User: An arginine sits on a strand of the target, a bacterial DUF1330 domain-containing protein, right where a nanobody is modelled to dock. How do the two meet?

Target: MKKSNDKKGYWVAKANVNSPEKQQNYGKLAEAVLEKFKGKFLIRGGRQVTKEGEEYMRNVVVEFPSYKDAVDAYESKEYQDALKVLDGGAERLYAVVEGY

Starting nanobody: QVQLVESGGGLVQAGGSLRLSCAASGSVYNIYAMGWYRQAPGKERELVAAIINNGKINYADSVKGRFTISRDNAKNTVYLQMNSLKPEDTAVYYCNFKLLRDLPFGVRLDDYWGKGTPVTVSS

In silico complex, binder last:
Amino acid sequence: MKKSNDKKGYWVAKANVNSPEKQQNYGKLAEAVLEKFKGKFLIRGGRQVTKEGEEYMRNVVVEFPSYKDAVDAYESKEYQDALKVLDGGAERLYAVVEGY
Amino acid sequence: QVQLVESGGGLVQAGGSLRLSCAASGSVYNIYAMGWYRQAPGKERELVAAIINNGKINYADSVKGRFTISRDNAKNTVYLQMNSLKPEDTAVYYCNFKLLRDLPFGVRLDDYWGKGTPVTVSS
Repeated sequence: MKKSNDKKGYWVAKANVNSPEKQQNYGKLAEAVLEKFKGKFLIRGGRQVTKEGEEYMRNVVVEFPSYKDAVDAYESKEYQDALKVLDGGAERLYAVVEGY
Repeated sequence: QVQLVESGGGLVQAGGSLRLSCAASGSVYNIYAMGWYRQAPGKERELVAAIINNGKINYADSVKGRFTISRDNAKNTVYLQMNSLKPEDTAVYYCNFKLLRDLPFGVRLDDYWGKGTPVTVSS
């Protein structure tokens, strides 16, 4: 069992893009948040096959150094401002999850 | 790479029907939109029908009520049912897929086009 301070934090999301323009503008702002909080994409819209449940166009996984970093990144002013830019441009299921 | 293969075109008398199919193969994922365009001789290519990933459908005014677009996402295939065909529907019909691709700082739409399938509607 890993030590608690070794556990990473994750953004785990499924998304359908409604507005490519809004998604692009959001993405520019969100990338700065990832740099600030040391987030890195492990999965970013890669090829997928839905085996069970509702299909979403994209799956995204971002890894952060800790669960706290992942929570802080999502709740940061910078990320919340990015979400205002997204403004319904994507339909998302979004969770912040502690790693194993 | 993505390859589109159209089928179902041909010669038909006015009032008749045709069903076009277009199957995509290769690196087909993150599909934003699928659609059909047409180009008559001497004219610009124009939208006929498109279906967006959220299910929203757009038709050209000239085909509303006569044409129906549909899709089979499991087969990466888009269809166009063309009923009540008129001579002015004569054109080469092109399949189009728009795929969403990630950039370092956003996204872009990549367009893929079929080679076209001729439709001729005789009076």

Reply: That arginine is target Arg44, which joins target Arg58 in salt bridges to binder Asp102 in CDR3. The same loop lays nonpolar side chains around target Pro20, while CDR1 and CDR2 hydrogen-bond to the target's backbone. All structures and binding effects here are inferred by computation, not observed. Numbering runs sequentially along each chain, without an antibody scheme.

User: What does p.Tyr29His/p.Asp102Ser do to the binder?

Reply: Predicted affinity is lower, so the starting design remains the incumbent, the best so far. The variant gives up a CDR1 tyrosine lying against target Gly46 and Arg47, plus the charge behind both salt bridges. No reliable pose emerges to show which matters more.

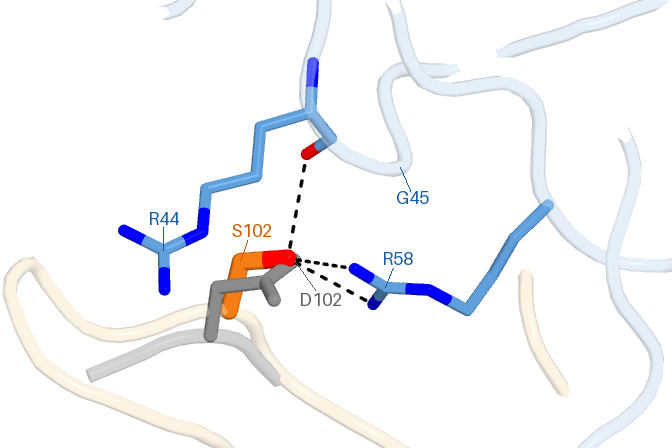
Binder p.Asp102Ser, with the old side chain gray, the new one orange, and target Arg44, Gly45 and Arg58 blue. In every panel, a dashed line is a polar contact in that particular model; the text counts only contacts that most of the models share.

User: And p.Asp102Glu/p.Leu109Tyr?

Reply: This pair also has lower predicted affinity. Glutamate keeps the charge but adds length, and tyrosine enlarges a CDR3 side chain resting on target Pro20. Either might fit poorly, but the variant's placement is too uncertain to tell.

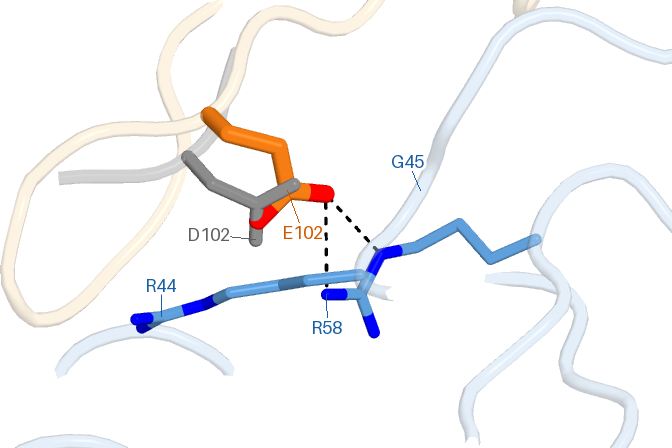
Binder p.Asp102Glu beside target Arg44, Gly45 and Arg58.

User: What about p.Asn53Leu in CDR2?

Reply: Predicted affinity is about the same, and Asn53 stays. Leucine trades a hydrogen bond to the backbone of target Val17 for nonpolar contact with that residue, while still touching target Met57. Gain and loss plausibly cancel.

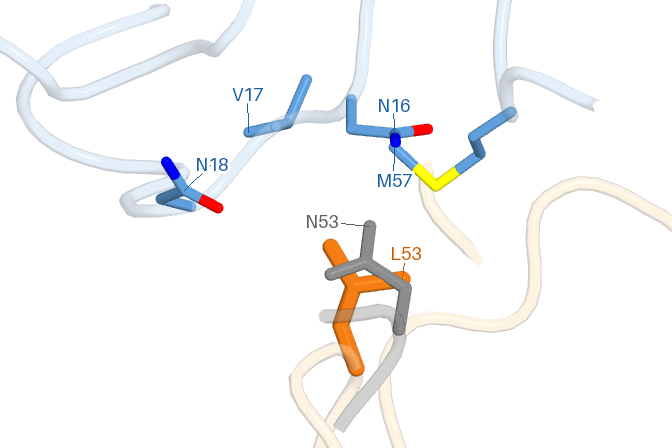
Binder p.Asn53Leu with target Asn16, Val17, Asn18 and Met57.

User: How does p.Asn30Gln in CDR1 fare?

Reply: Predicted affinity is higher, making this the incumbent. Glutamine keeps the hydrogen bond to target Gly45's backbone, settles against target Gly45, Met57 and Arg58, and hydrogen-bonds to that arginine. Its extra methylene probably supplies the reach. Elsewhere, binder Gly106 gains a backbone hydrogen bond to target Arg44, while binder Asn53 leaves target Met57.

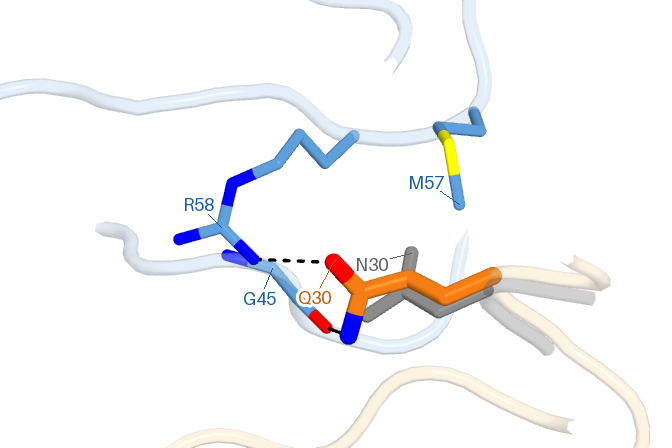
Binder p.Asn30Gln among target Gly45, Met57 and Arg58.

User: What follows from p.Tyr29Thr/p.Asp102Ser?

Reply: Much lower predicted affinity. Threonine replaces the ring's packing with a hydrogen bond to target Gly46's backbone. Serine hydrogen-bonds to target Arg58 and the backbone of target Arg44, but cannot form salt bridges. Binder Gln30 and Gly106 also lose their bonds to target Gly45 and Arg44, respectively. Small hydroxyl side chains seem a poor exchange for ring and charge together.

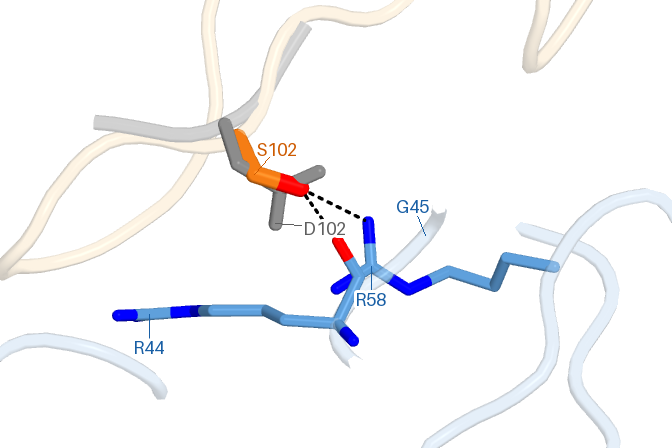
Binder p.Asp102Ser near target Arg44, Gly45 and Arg58.

User: And p.Val107Ser in CDR3?

Reply: Predicted affinity is far lower. Valine nestles against target Gln23 and Gln24 on a helix, whereas serine retains only the main-chain hydrogen bond to the latter. Binder Leu100 and Phe105 also lose touch with target Val17 and Glu31, respectively, suggesting that nonpolar bulk here seats much of the loop.

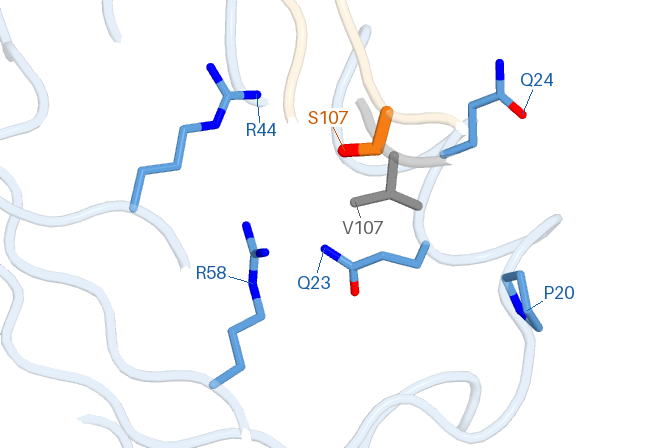
Binder p.Val107Ser with target Pro20, Gln23, Gln24, Arg44 and Arg58.

User: What does p.Leu109Ile change?

Reply: It leaves predicted affinity essentially level, so Leu109 is kept. Both isomers rest on target Pro20, whose nonpolar ring apparently accepts either branching pattern.

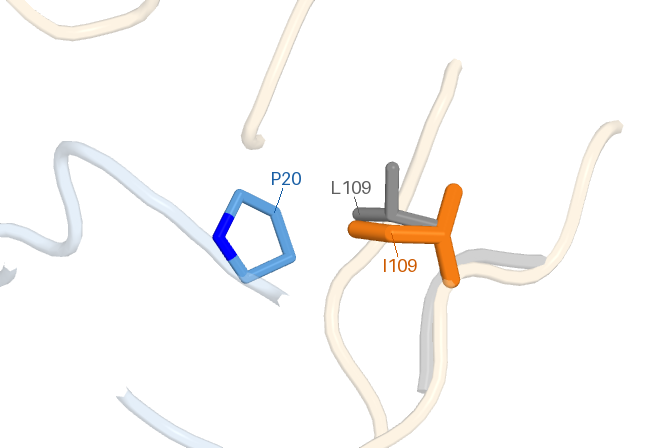
Binder p.Leu109Ile next to target Pro20.

User: How about p.Leu100Ala/p.Val107Ser?

Reply: Here predicted affinity is much lower. The substitutions trim CDR3 side chains that cover target Val17 and Met57 on one hand, and target Gln23 and Gln24 on the other. Lost nonpolar contact is a reasonable guess, though there is no dependable model of this complex.

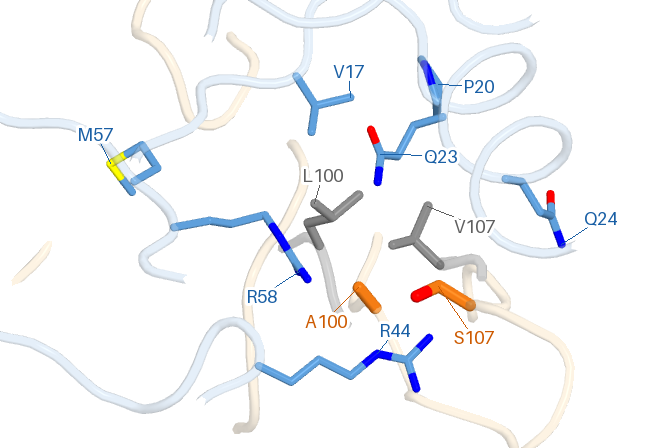
Binder p.Leu100Ala/p.Val107Ser with target residues including Val17, Gln23, Gln24 and Met57.

User: And p.Leu100Tyr alone?

Reply: Predicted affinity is again far lower. The space leucine occupies by target Val17 and Met57 may not suit a rigid ring with a polar tip, but the variant cannot be placed reliably enough to confirm that.

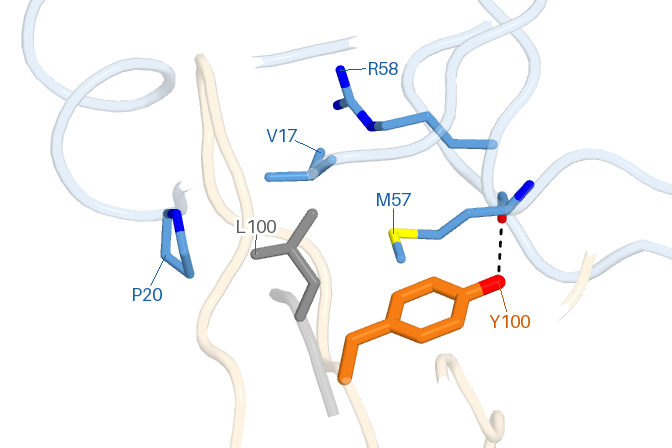
Binder p.Leu100Tyr amid target Val17, Pro20, Met57 and Arg58.

User: What happens with p.Gln30Met?

Reply: The variant has lower predicted affinity. Methionine still touches target Gly45, Met57 and Arg58, but both of glutamine's hydrogen bonds disappear, as does binder Gly106's bond to target Arg44. Length without the amide appears insufficient.

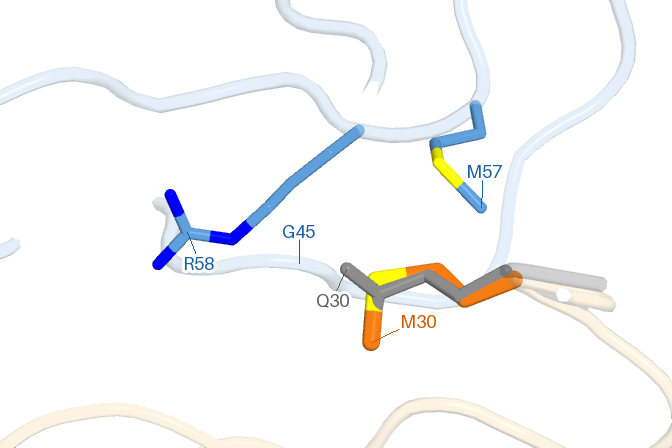
Binder p.Gln30Met beside target Gly45, Met57 and Arg58.

User: What about p.Gln30Asp/p.Pro104Ala?

Reply: Predicted affinity is lower than the incumbent's. Aspartate forms a salt bridge with target Arg58, but leaves target Met57 and bonds to the target backbone at Gly46 instead of Gly45. In CDR3, alanine loses the hydrogen bond between proline's backbone and target Arg44. A looser loop or shorter reach could outweigh the new charge pair.

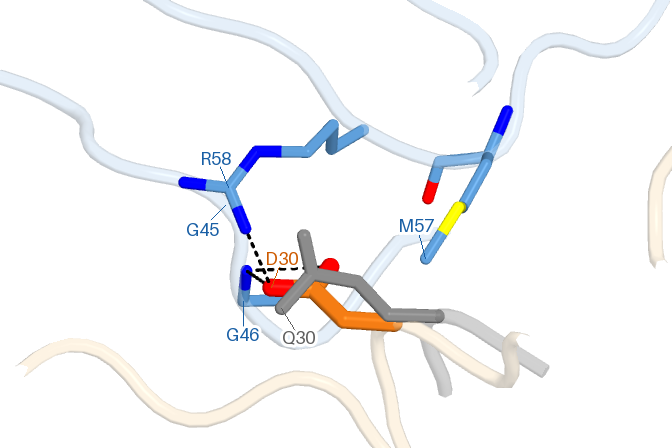
Binder p.Gln30Asp with target Gly45, Gly46, Met57 and Arg58.

User: And p.Asn53Gln/p.Phe105Asn?

Reply: Predicted affinity is higher, and both substitutions enter the incumbent. Binder Gln53 keeps the bond to target Val17's backbone, adds one to target Asn18, and contacts target Asn16 and Met57. Binder Asn105 preserves a backbone-to-backbone bond with target Lys28 and leans on that residue instead of target Glu31. Binder Val107 loses its bond to target Gln24. Neither substitution can take the credit alone.

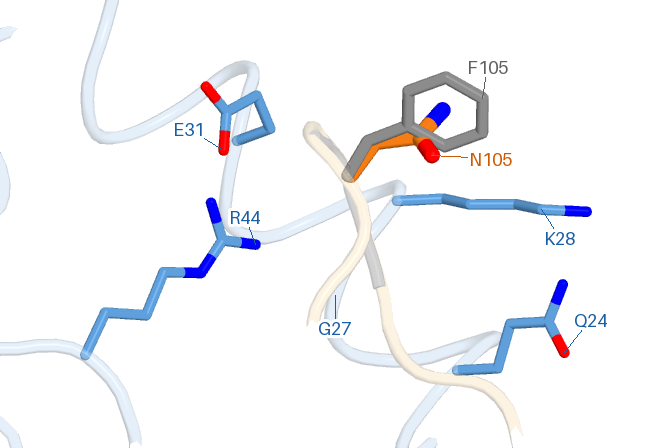
Binder p.Phe105Asn near target Gln24, Gly27, Lys28, Glu31 and Arg44.

User: How does p.Tyr29Val/p.Tyr32Val compare?

Reply: Its predicted affinity is far lower. In CDR1, Val29 only grazes target Gly45 and Arg47, while binder Val32 touches target Val17 and Pro20 but lacks tyrosine's hydrogen bond to target Asn18's backbone. The nanobody shifts, and its Gln53 loses contact with target Asn16 and its bond to target Asn18. New contacts elsewhere apparently fail to compensate.

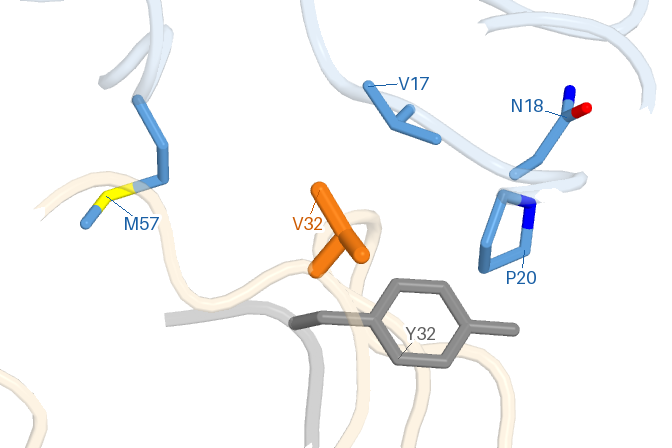
Binder p.Tyr32Val with target Val17, Asn18, Pro20 and Met57.

User: What of p.Tyr32His/p.Leu109Lys?

Reply: Much lower predicted affinity results. Both original side chains lie against target Pro20. Histidine may fall short of target Asn18's backbone, and lysine brings charge to a nonpolar contact, but without a trustworthy pose these remain conjectures.

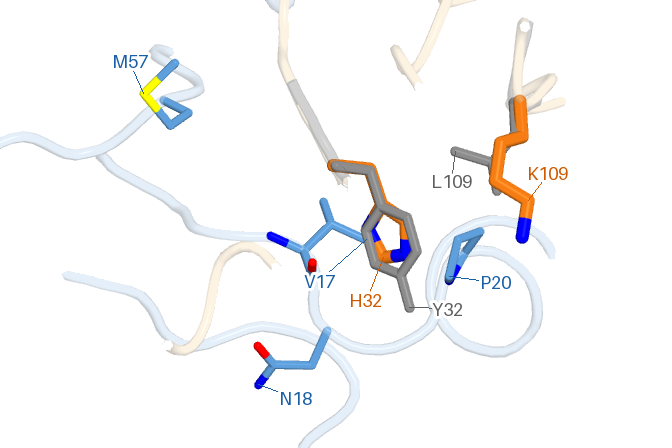
Binder p.Tyr32His/p.Leu109Lys around target Val17, Asn18, Pro20 and Met57.

User: And p.Tyr29Glu?

Reply: Predicted affinity is lower. Glutamate touches target Arg47 without forming a salt bridge, and the contact with target Gly46 goes. Binder Gln30 also leaves target Met57, although binder Val107 regains its bond to target Gln24. A nearby opposite charge does not guarantee a useful pairing.

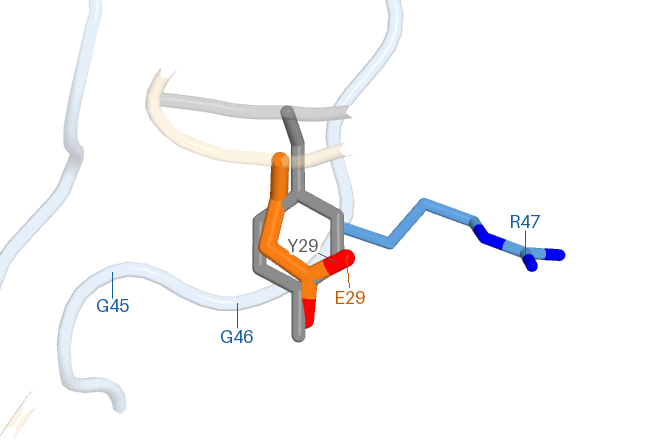
Binder p.Tyr29Glu beside target Gly45, Gly46 and Arg47.

User: What does p.Tyr29Val do by itself?

Reply: It too gives lower predicted affinity. Valine reaches target Arg47 but not target Gly46, binder Gln30 parts from target Met57, and binder Pro104 loses its bond to target Arg44. The drop is smaller than with p.Tyr29Val/p.Tyr32Val, implying that replacing Tyr32 adds its own cost.

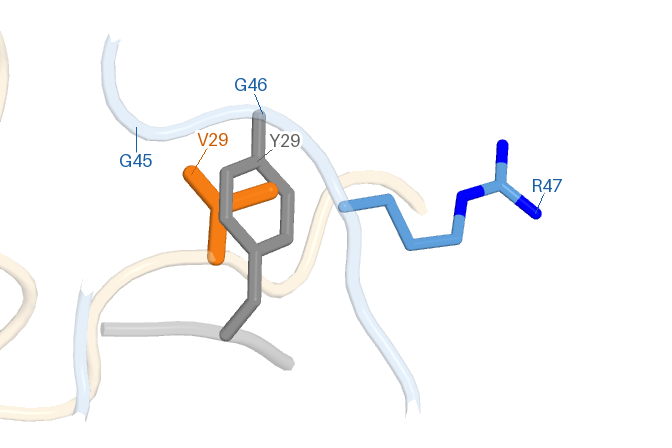
Binder p.Tyr29Val near target Gly45, Gly46 and Arg47.

User: How about p.Asn54Gly/p.Leu100Met?

Reply: With higher predicted affinity, this variant becomes the incumbent. CDR2 position 54 only brushes the target before and after, and methionine keeps target Val17 while dropping target Pro20 and Met57, so local contacts do not explain the gain. It may come from resettling: binder Ile31 meets target Met57, binder Tyr32 meets target Val17, and framework Asn73 hydrogen-bonds to target Glu55. Meanwhile, binder Tyr29 loses its packing, and binder Gln30 its bond to target Gly45.

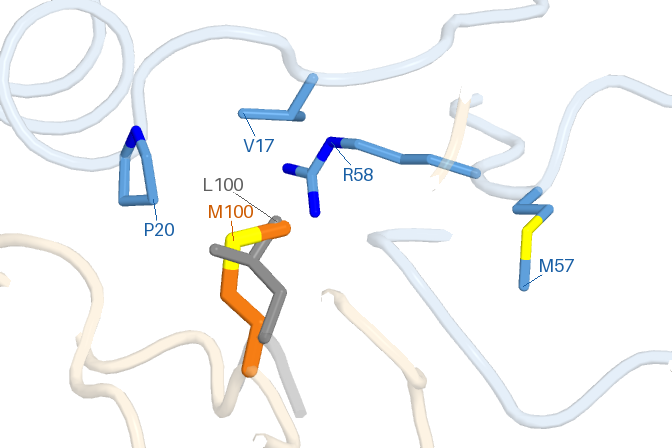
Binder p.Leu100Met among target Val17, Pro20, Met57 and Arg58.

User: And the reversion p.Gln30Asn?

Reply: Predicted affinity is lower, so Gln30 stays. The shorter amide touches target Gly45 but loses both packing and hydrogen bonding with target Arg58. Binder Ile31 leaves target Met57, though binder Tyr29 returns to target Arg47. Reach again seems to matter.

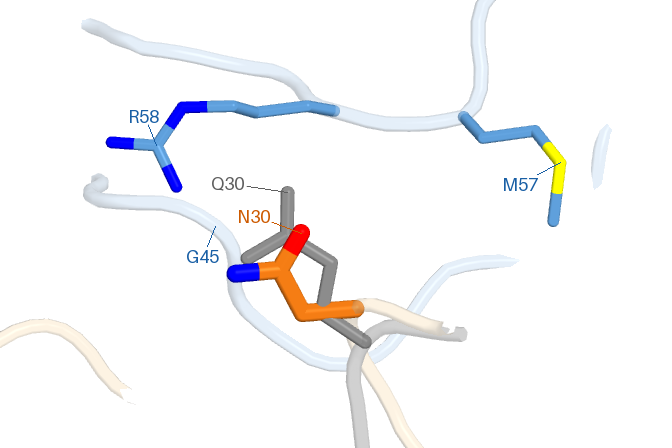
Binder p.Gln30Asn with target Gly45, Met57 and Arg58.

User: What about p.Val107Leu?

Reply: Predicted affinity is higher, and the substitution is kept. Leucine holds on to target Gln23 and Gln24, extends to target Pro20, and restores the main-chain hydrogen bond to target Gln24. Taken with serine's result, this suggests that the helix rewards fuller nonpolar coverage.

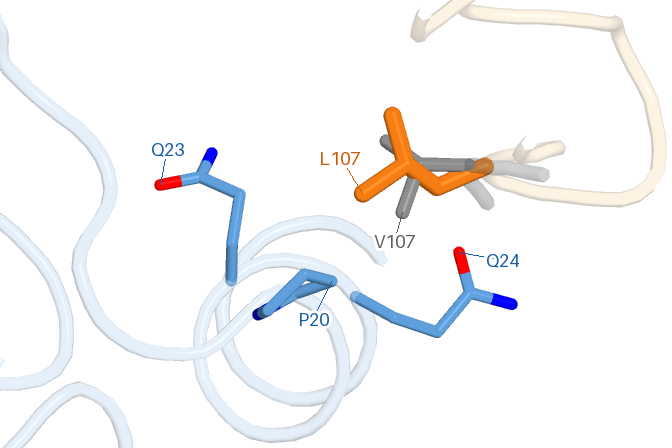
Binder p.Val107Leu beside target Pro20, Gln23 and Gln24.

User: Which design is best overall?

Reply: The one carrying p.Asn30Gln/p.Asn53Gln/p.Asn54Gly/p.Leu100Met/p.Phe105Asn/p.Val107Leu. Its predicted affinity is far higher than the starting design's, and its interface is modelled with confidence.

Final nanobody: QVQLVESGGGLVQAGGSLRLSCAASGSVYQIYAMGWYRQAPGKERELVAAIIQGGKINYADSVKGRFTISRDNAKNTVYLQMNSLKPEDTAVYYCNFKLMRDLPNGLRLDDYWGKGTPVTVSS

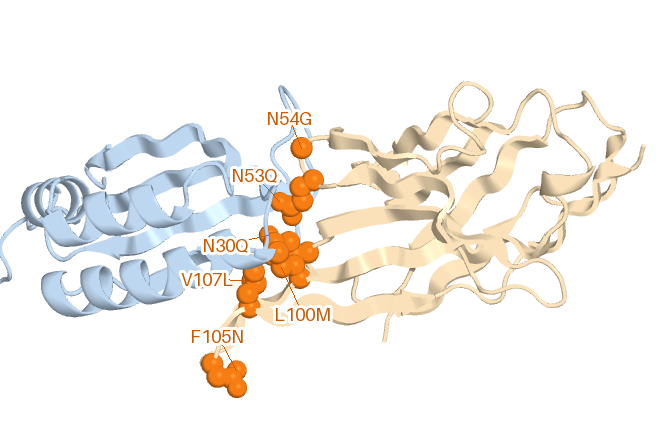
The whole final complex, with the target pale blue, the binder pale orange, and side chains that differ from the start as orange spheres.

User: So what does this target want from a binder?

Reply: The predictions favor polar groups that reach the target's backbone and arginines, flanked by nonpolar packing. Binder position 30 suits a long amide, linking target Gly45 and Arg58. Binder Tyr32 and Gln53 bond to the target backbone at Asn18 and Val17, respectively, and binder Asp102 pairs with target Arg44 and Arg58, though support for these three comes from paired substitutions.

For packing, they favor leucine at binder position 107 against the helix, leucine or isoleucine at 109 on target Pro20, and methionine or leucine at 100 on target Val17. Binder Ile31 and Asn73 complete the contact around target Met57.

They disfavor serine at binder position 107, tyrosine at 100, and a shorter or nonpolar side chain at 30. Every variant replacing binder Tyr29, Tyr32 or Asp102 has lower predicted affinity, so keeping them is the cautious choice, even though Tyr29 is not among the final contacts.